# Redesigning a nanobody against an autophagy-related protein

The target is an autophagy-related protein from Pentapetalae.

Target sequence: MQVIVEKAERSDIPDIDKKKYLVPADLTVGQFVYVVRKRIKLSAEKAIFVFVKNTLPPTAALMSAIYEENKDEDGFLYMTYSGENTFGSPSLQA

Starting nanobody, numbered sequentially along the chain: QVQLQESGGGLVQPGGSLRLSCAASGTVFLSDFMGWYRQAPGKERELVASIMIFGILEYAESVEGRFTISRDNVKNTLYLQMNSLKPEDTAMYYCRDELRDSWGQGTQVTVSS

A model of the two together, with the target as the first chain:
């Protein structure tokens, strides 16, 4: 399955270029997040959050399940990573 | 300290195929994050393909569908199968261990009629 990973705007987390990954069907979300951490060389003490349509998928979920439920019309699953778990929540600013 | 040695380059006609190999010296295993890069004359070195832990793959758009990265952990060898070669694929090809930031010396691939 094909997955495109993008950095969330205004995140202070290290940038990887927008990248397309070929992901095995039996991979969990948690395993994929581990790979993203290694790709961006994030230090072990810093958090990373990987979103699908502004929602955090469960780490134990299969990437294949997330893909089938959320793939775009172009056949790619789009995911966004951020150092903050506040993606798409501007209403808290008042 | 990992020393990487590429082989399998050469002169080939358009539409032809080559298989590149990359072996680590000594008893050191290839890391879980390996890649092939290339550099054409007058151009910057670019990623061609990478193979990561859990079997996650990445390809440059220009080679997708034509090139296949793979590894054989028994032989401790990284491969790049290059099919449907084009003149624009002409470059020096380098093996890289992404975790150790180690590079091979390169193998030349020349695609010319």
């Amino acid at each position: 399955m094909q997955v495109i990973v993008e950095k969330a705007e205004r995140s202070d987390i290290p940038d990887i270029d927008k990248k397309k990954y070929l992901v095995p069907a039996d991979l969990t979300v948690g395993q994929f997040v581990y790979v993203v951490r290694k790709r961006i060389k994030l230090s072990a003490e810093k958090a990373i959050f990987v979103f699908v349509k502004n929602t955090l998928p469960p780490t134990a979920a299969l990437m294949s399940a997330i893909y089938e439920e959320n793939k775009d019309e172009d056949g790619f699953l789009y995911m966004t990573y951020s150092g903050e778990n506040t993606f798409g929540s501007p209403s808290l600013q008042a | 300290q990992v020393q990487l040695q590429e082989s399998g380059g050469g002169l080939v006609q358009p539409g032809g195929s080559l298989r590149l190999s990359c072996a680590a010296s000594g008893t050191v295993f290839l890391s879980d994050f390996m890649g092939w890069y290339r550099q054409a004359p007058g151009k910057e070195r670019e990623l061609v393909a990478s193979i990561m832990i859990f079997g996650i793959l990445e390809y440059a758009e220009s080679v997708e569908g034509r090139f296949t990265i793979s590894r054989d952990n028994v032989k401790n060898t990284l491969y790049l199968q290059m099919n449907s070669l084009k003149p624009e694929d002409t470059a020096m090809y380098y093996c890289r261990d992404e975790l150790r930031d180690s590079w091979g010396q390169g193998t030349q691939v020349t695609v010319s009629s």

Every structure and binding outcome here is a computed prediction, with no measurement behind it.

## 1. What does I53Y do in CDR2?

Prediction: I53Y is predicted to weaken binding.

The binder's I53 rests against Y34 on a target helix. Tyrosine keeps that contact and also reaches the target's V35 and K38. The wider reach brings no benefit, perhaps because a bulky ring fits awkwardly so close to the helix. The starting nanobody remains the working design.

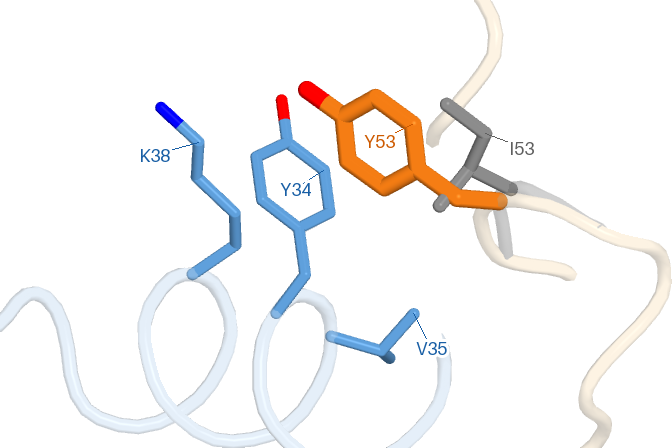
I53Y beside target Y34, V35 and K38, with the old side chain in gray, the new one in orange and target residues in blue. Each close-up shows one of several predicted models, with close polar atoms joined by dashes; the text counts only contacts that most of the models share.

## 2. How does F33E fare in CDR1?

Prediction: F33E is a predicted loss.

The binder's F33 lies against the target's K38. Glutamate could in principle pair with that lysine, but it only grazes it. Lysine has a long hydrocarbon stem beneath its charge, and giving up nonpolar contact with that stem may be the cost.

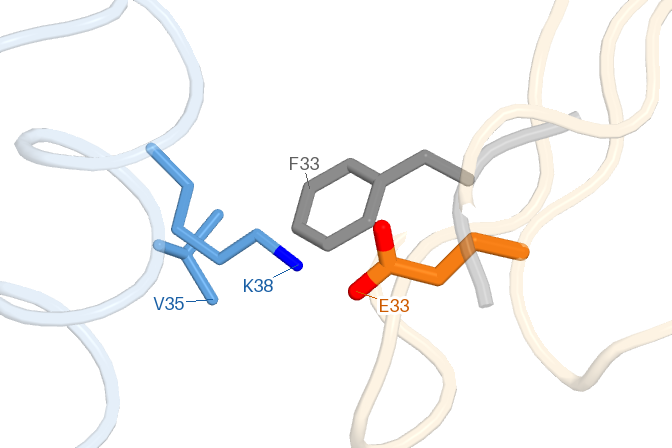
F33E with target V35 and K38.

## 3. What happens when I56V shortens a side chain?

Prediction: I56V is predicted to stabilize the complex.

In CDR2, I56 meets a hydrophobic patch formed by the target's Y21, L27, F32 and V35. Valine, a carbon smaller, keeps Y21 and V35 while drawing back from L27 and F32. The contacts alone do not explain the gain, though a compact side chain may sit here with less strain. I56V joins the working design.

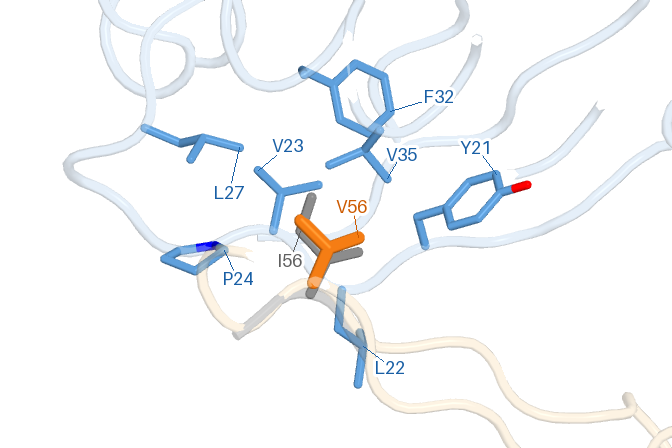
I56V among target Y21, L22, V23, P24, L27, F32 and V35.

## 4. Does moving a branch with L57I matter?

Prediction: L57I leaves predicted binding about the same.

The binder's L57, in CDR2, touches L22 on a target strand and forms a backbone-to-backbone hydrogen bond with it. Isoleucine preserves both interactions, as is reasonable for a similar side chain on the same main chain. The working design keeps leucine.

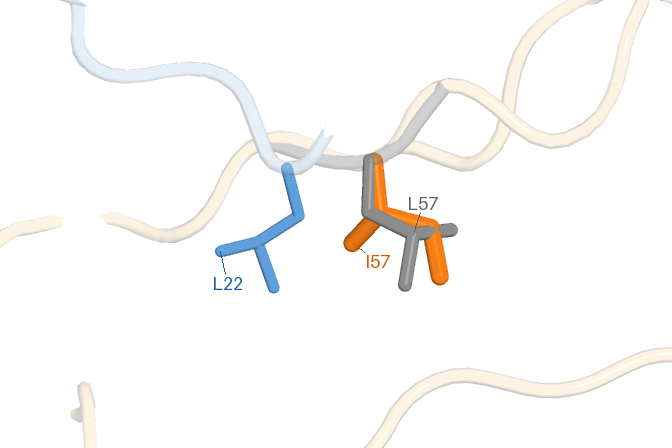
L57I next to target L22.

## 5. What comes of F54I+G55A+Y59I?

Prediction: The F54I+G55A+Y59I variant is expected to be a weaker binder.

All these swaps fall in CDR2. The binder's F54 nestles among target L27, Q31, Y34 and V35, whereas isoleucine merely brushes L27 and Q31. Y59I loosens the contact with target L22, and A55, like glycine before it, only skims target L22 and P24.

New contacts appear elsewhere, including a hydrogen bond from binder S50 to target R39. The lost aromatic packing probably outweighs them, although no single swap can be blamed.

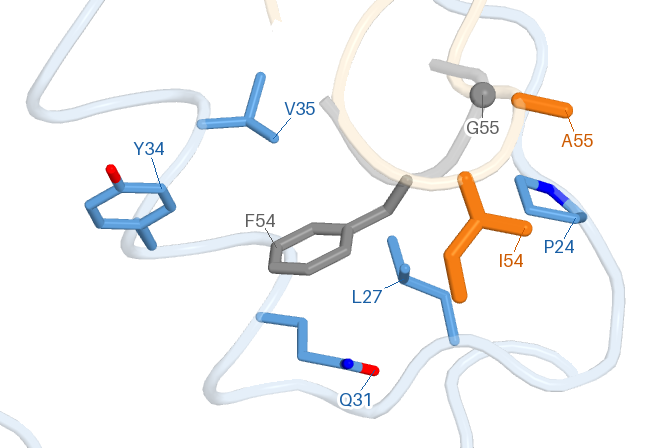
F54I and G55A with target P24, L27, Q31, Y34 and V35.

## 6. What does a charge from L57E change?

Prediction: L57E is predicted to destabilize the complex.

Glutamate retains both the backbone hydrogen bond and the packing with target L22. The losses lie elsewhere: binder Y59 lets go of L22, and binder F33 shifts from target K38 to R39. Since isoleucine is tolerated at 57, a charge may be unsettling a spot better suited to nonpolar side chains.

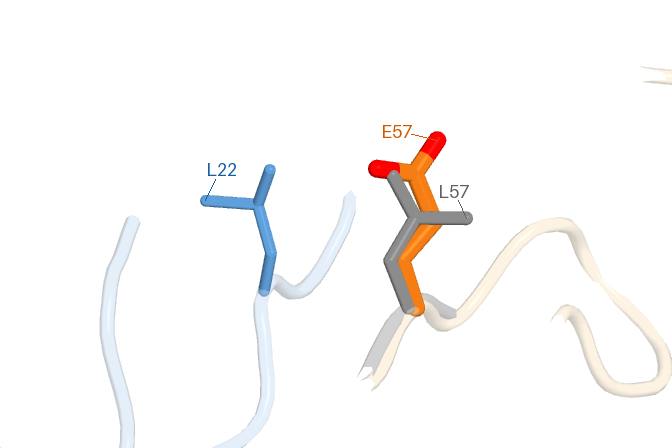
L57E alongside target L22.

## 7. How does the complex respond to F33L+F54Y+L57F?

Prediction: F33L+F54Y+L57F brings a large predicted loss.

The binder's Y54 and F57 keep the target partners of the residues they replace. Its L33 moves from target K38 to R39, which binder M52 now touches too. Such modest changes do not account for so large a drop. A tyrosine hydroxyl could be costly in the mostly nonpolar site around position 54, but this trial does not isolate it.

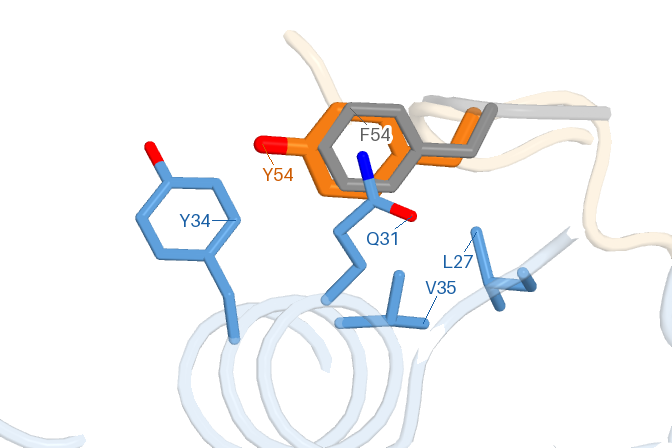
F54Y amid target L27, Q31, Y34 and V35.

## 8. What if F54M trades a ring for a flexible chain?

Prediction: With F54M, binding is predicted to weaken.

Methionine holds on to target L27 and picks up D26, but leaves Q31, Y34 and V35 on the helix. The binder's I53 also loses target Y34, while its F33, S50 and V56 gain contacts. As a lone swap, this suggests that being hydrophobic is not enough at 54, and that phenylalanine's broad, flat ring suits the helix surface.

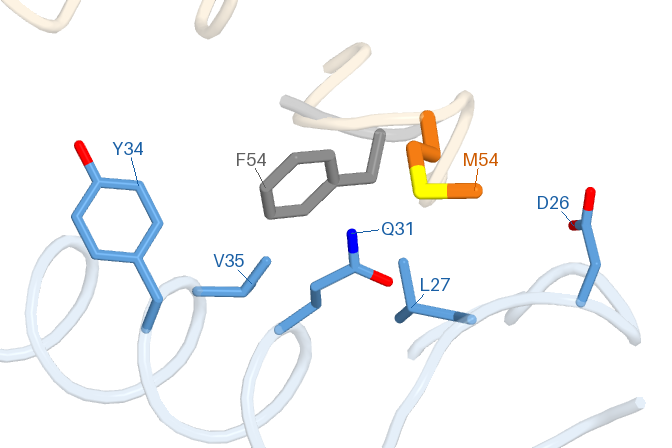
F54M with target D26, L27, Q31, Y34 and V35.

## 9. What is the effect of removing a hydroxyl with Y59F?

Prediction: Y59F is expected to be roughly neutral.

Either ring at binder position 59 leans on the target's L22, so the hydroxyl appears to contribute little. The working design retains tyrosine.

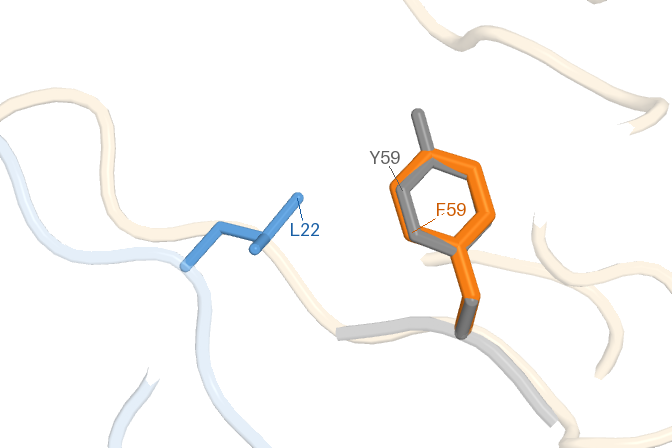
Y59F beside target L22.

## 10. Where does M52F+F54L+V56Q lead?

Prediction: M52F+F54L+V56Q is predicted to destabilize the complex severely.

In the working design, M52 and V56 both contact target Y21 and V35, while F54 covers the neighboring helix surface. The variant has no reliable modelled placement, so its contacts are unknown. Adding bulk at 52, removing the ring at 54 and making 56 polar plausibly spoils the fit of this hydrophobic cluster.

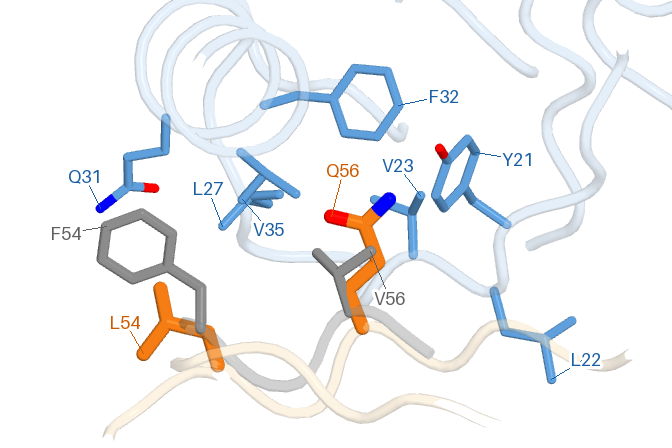
V56Q and F54L overlaid on the working design's pose, near target Y21, L27, F32 and V35.

## 11. What does F33Y+F54S+E58R do?

Prediction: F33Y+F54S+E58R is expected to give a much weaker binder.

Before the swaps, E58 in CDR2 lies against target K19 and Y21 and forms a salt bridge with R39. Arginine brings a positive charge to that basic neighborhood, serine removes the binder's ring at 54, and tyrosine alters its residue facing target K38. Any of these could contribute, but the variant's position is too uncertain to tell.

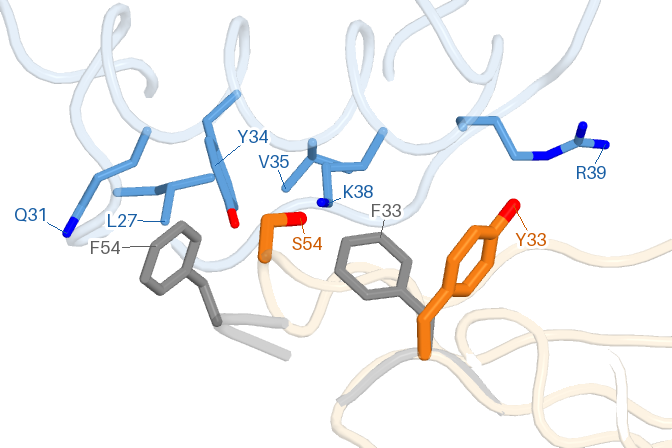
F54S and F33Y superimposed on the working design's pose, with target L27, Q31, Y34, V35, K38 and R39.

## 12. How does F33I compare?

Prediction: F33I comes out as a predicted loss.

Where the binder's phenylalanine reaches target K38, isoleucine finds no consistent partner. It is still nonpolar, but seems too short to bridge the gap in this setting. The working design continues with I56V as its only swap.

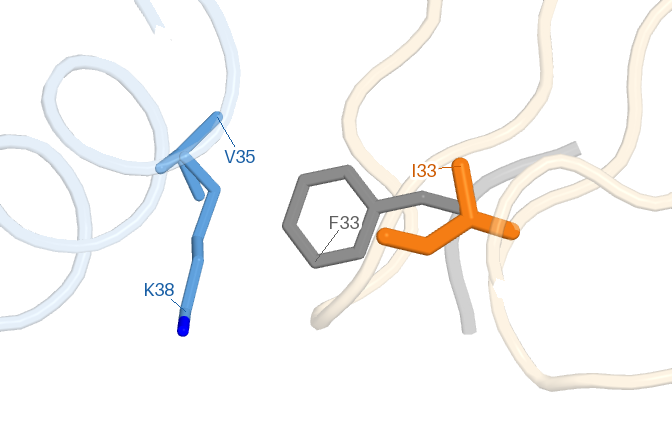
F33I near target V35 and K38.

## 13. What happens with F33I+I53P+E58Y?

Prediction: F33I+I53P+E58Y is predicted to strengthen binding.

This time the binder's I33 contacts target K38 and R39. Its P53 keeps target Y34 and adds V35. At binder position 58, tyrosine gives up the R39 salt bridge and the K19 contact, lying against target K18 and Y21.

The target's R39 also gains a hydrogen bond from binder S50 and a contact with binder M52. Framework residue L47 meets target K18, while binder L57 loses its packing against target L22.

Proline may steady the loop, and tyrosine may free R39 for other partners. Because F33I alone is a predicted loss, its effect may depend on its neighbors, and the credit belongs to the combination. All three swaps enter the working design.

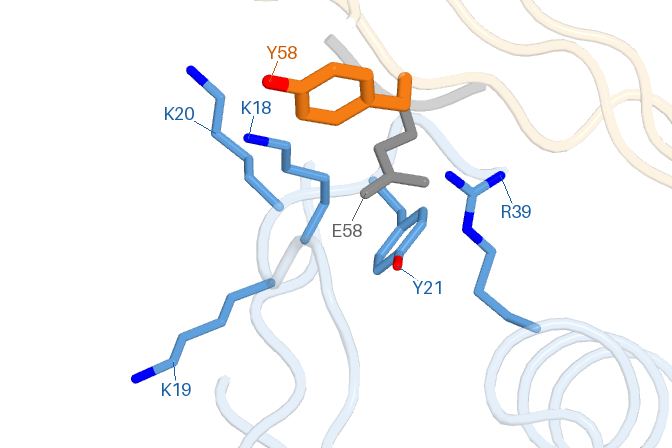
E58Y with target K18, K19, K20, Y21 and R39.

## 14. How do the nonpolar swaps L30I+M52L+V56I play out?

Prediction: L30I+M52L+V56I is predicted to destabilize the complex.

Position 30 in CDR1 has no lasting target contact either way, and binder L52 keeps methionine's partners. The binder's I56 adds target V23 and L27 to Y21, F32 and V35. Binder L57 regains its packing with target L22, and binder R96 no longer sits close to the like-charged target K41.

Against these apparent benefits, binder S50 loses its hydrogen bond to target R39. That loss may matter, as may crowding at 56, which would agree with trial 3.

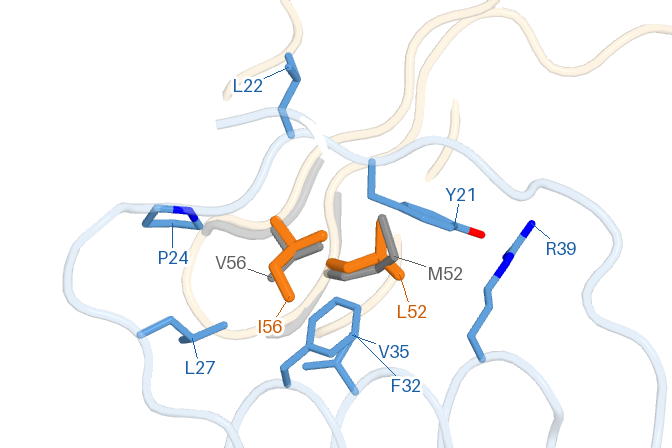
V56I and M52L among target Y21, L22, P24, L27, F32, V35 and R39.

## 15. What do the polar swaps I33N+S50E+F54D bring?

Prediction: I33N+S50E+F54D is predicted to weaken binding sharply.

The working design uses I33 to contact target K38 and R39, S50 to hydrogen-bond with R39, and F54 to cover the patch around target V35. No dependable arrangement emerges for the variant. Acidic residues might seem a match for this basic helix, but aspartate at 54 would face largely nonpolar surroundings, where burying a charge is expensive.

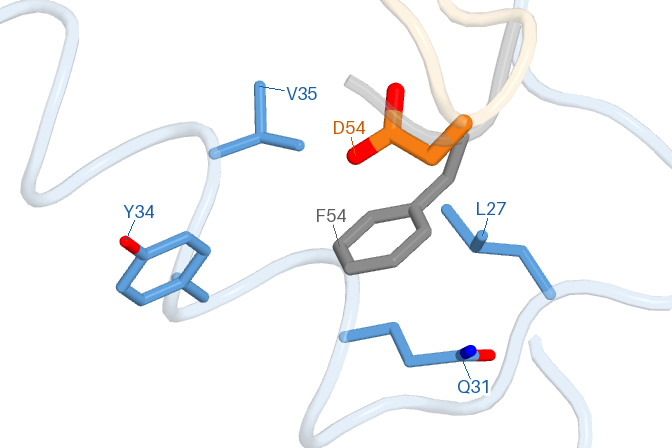
F54D with target L27, Q31, Y34 and V35.

## 16. What follows from F54W+V56Y+Y58D?

Prediction: For F54W+V56Y+Y58D, the predicted loss is large.

Tryptophan enlarges the binder's ring against the helix, and tyrosine replaces the small valine that meets target Y21, F32 and V35. Aspartate removes the ring lying against target K18 and Y21. Overfilling the hydrophobic patch is a reasonable guess, though the variant cannot be placed well enough to check.

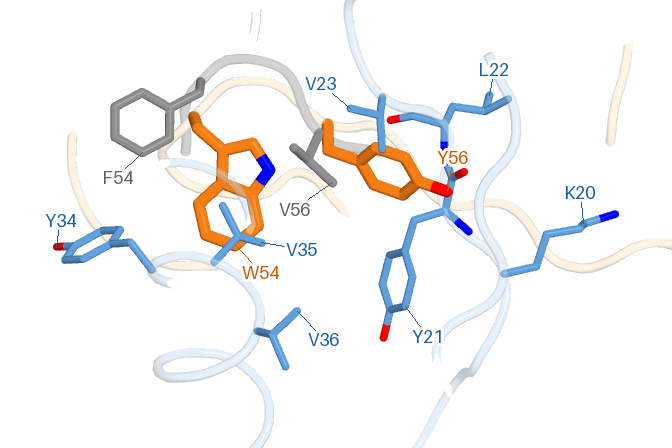
V56Y and F54W laid over the working design's pose, near target Y21, V23, Y34 and V35.

## 17. How does P53N+E98T+L99W affect the complex?

Prediction: The P53N+E98T+L99W variant is expected to be a far weaker binder.

In the working design, P53 sits against target Y34 and V35. In CDR3, E98 has a backbone hydrogen bond with target K41, and L99 lightly brushes target K38. Losing proline's rigidity or adding tryptophan's bulk could disturb this arrangement, but without a trustworthy model of the complex the cause stays open. None of these swaps is kept.

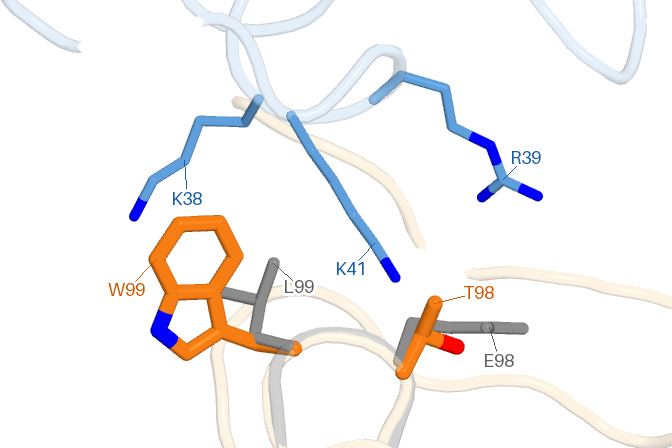
L99W and E98T mapped onto the working design's pose, with target K38, R39 and K41.

## The final design

The best design overall comes from trial 13 and carries F33I+I53P+I56V+E58Y. It is expected to be a much stronger binder than the starting nanobody, and its interface is modelled with confidence.

Final sequence: QVQLQESGGGLVQPGGSLRLSCAASGTVFLSDIMGWYRQAPGKERELVASIMPFGVLYYAESVEGRFTISRDNVKNTLYLQMNSLKPEDTAMYYCRDELRDSWGQGTQVTVSS

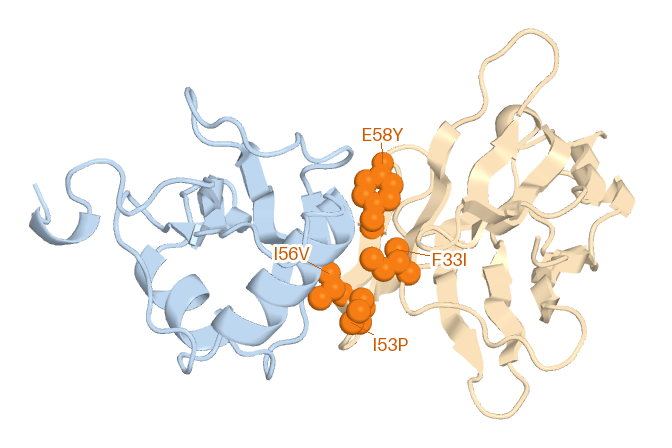
The whole final complex, with the target in pale blue, the binder in pale orange and side chains that differ from the start as orange spheres.

## What this target wants from a binder

The predictions favor a closely fitted, hydrophobic CDR2 over the target's Y21, L27 and the helix face from Q31 to V35. Phenylalanine is preferred at binder position 54, where every variant replacing it fares worse. Valine beats isoleucine at 56, and M52 and P53 complete the cluster.

Along the target strand, binder position 57 supplies a backbone hydrogen bond to L22, with leucine or isoleucine serving about equally. At 59, either tyrosine or phenylalanine suits.

Around the target's basic residues, the favored binder combines I33 against K38 and R39 with Y58 against K18, a pairing supported only together with P53. Polar contacts border the patch: binder D32 and E64 form salt bridges with target K38 and K20, and binder S50 and E98 hydrogen-bond to target R39 and K41, respectively. None of these polar residues is tested alone.

The predictions argue against tyrosine at 53, glutamate at 33 or 57, and combinations that put polar or oversized side chains at 54 and 56. They favor a good fit over simply touching more of the target.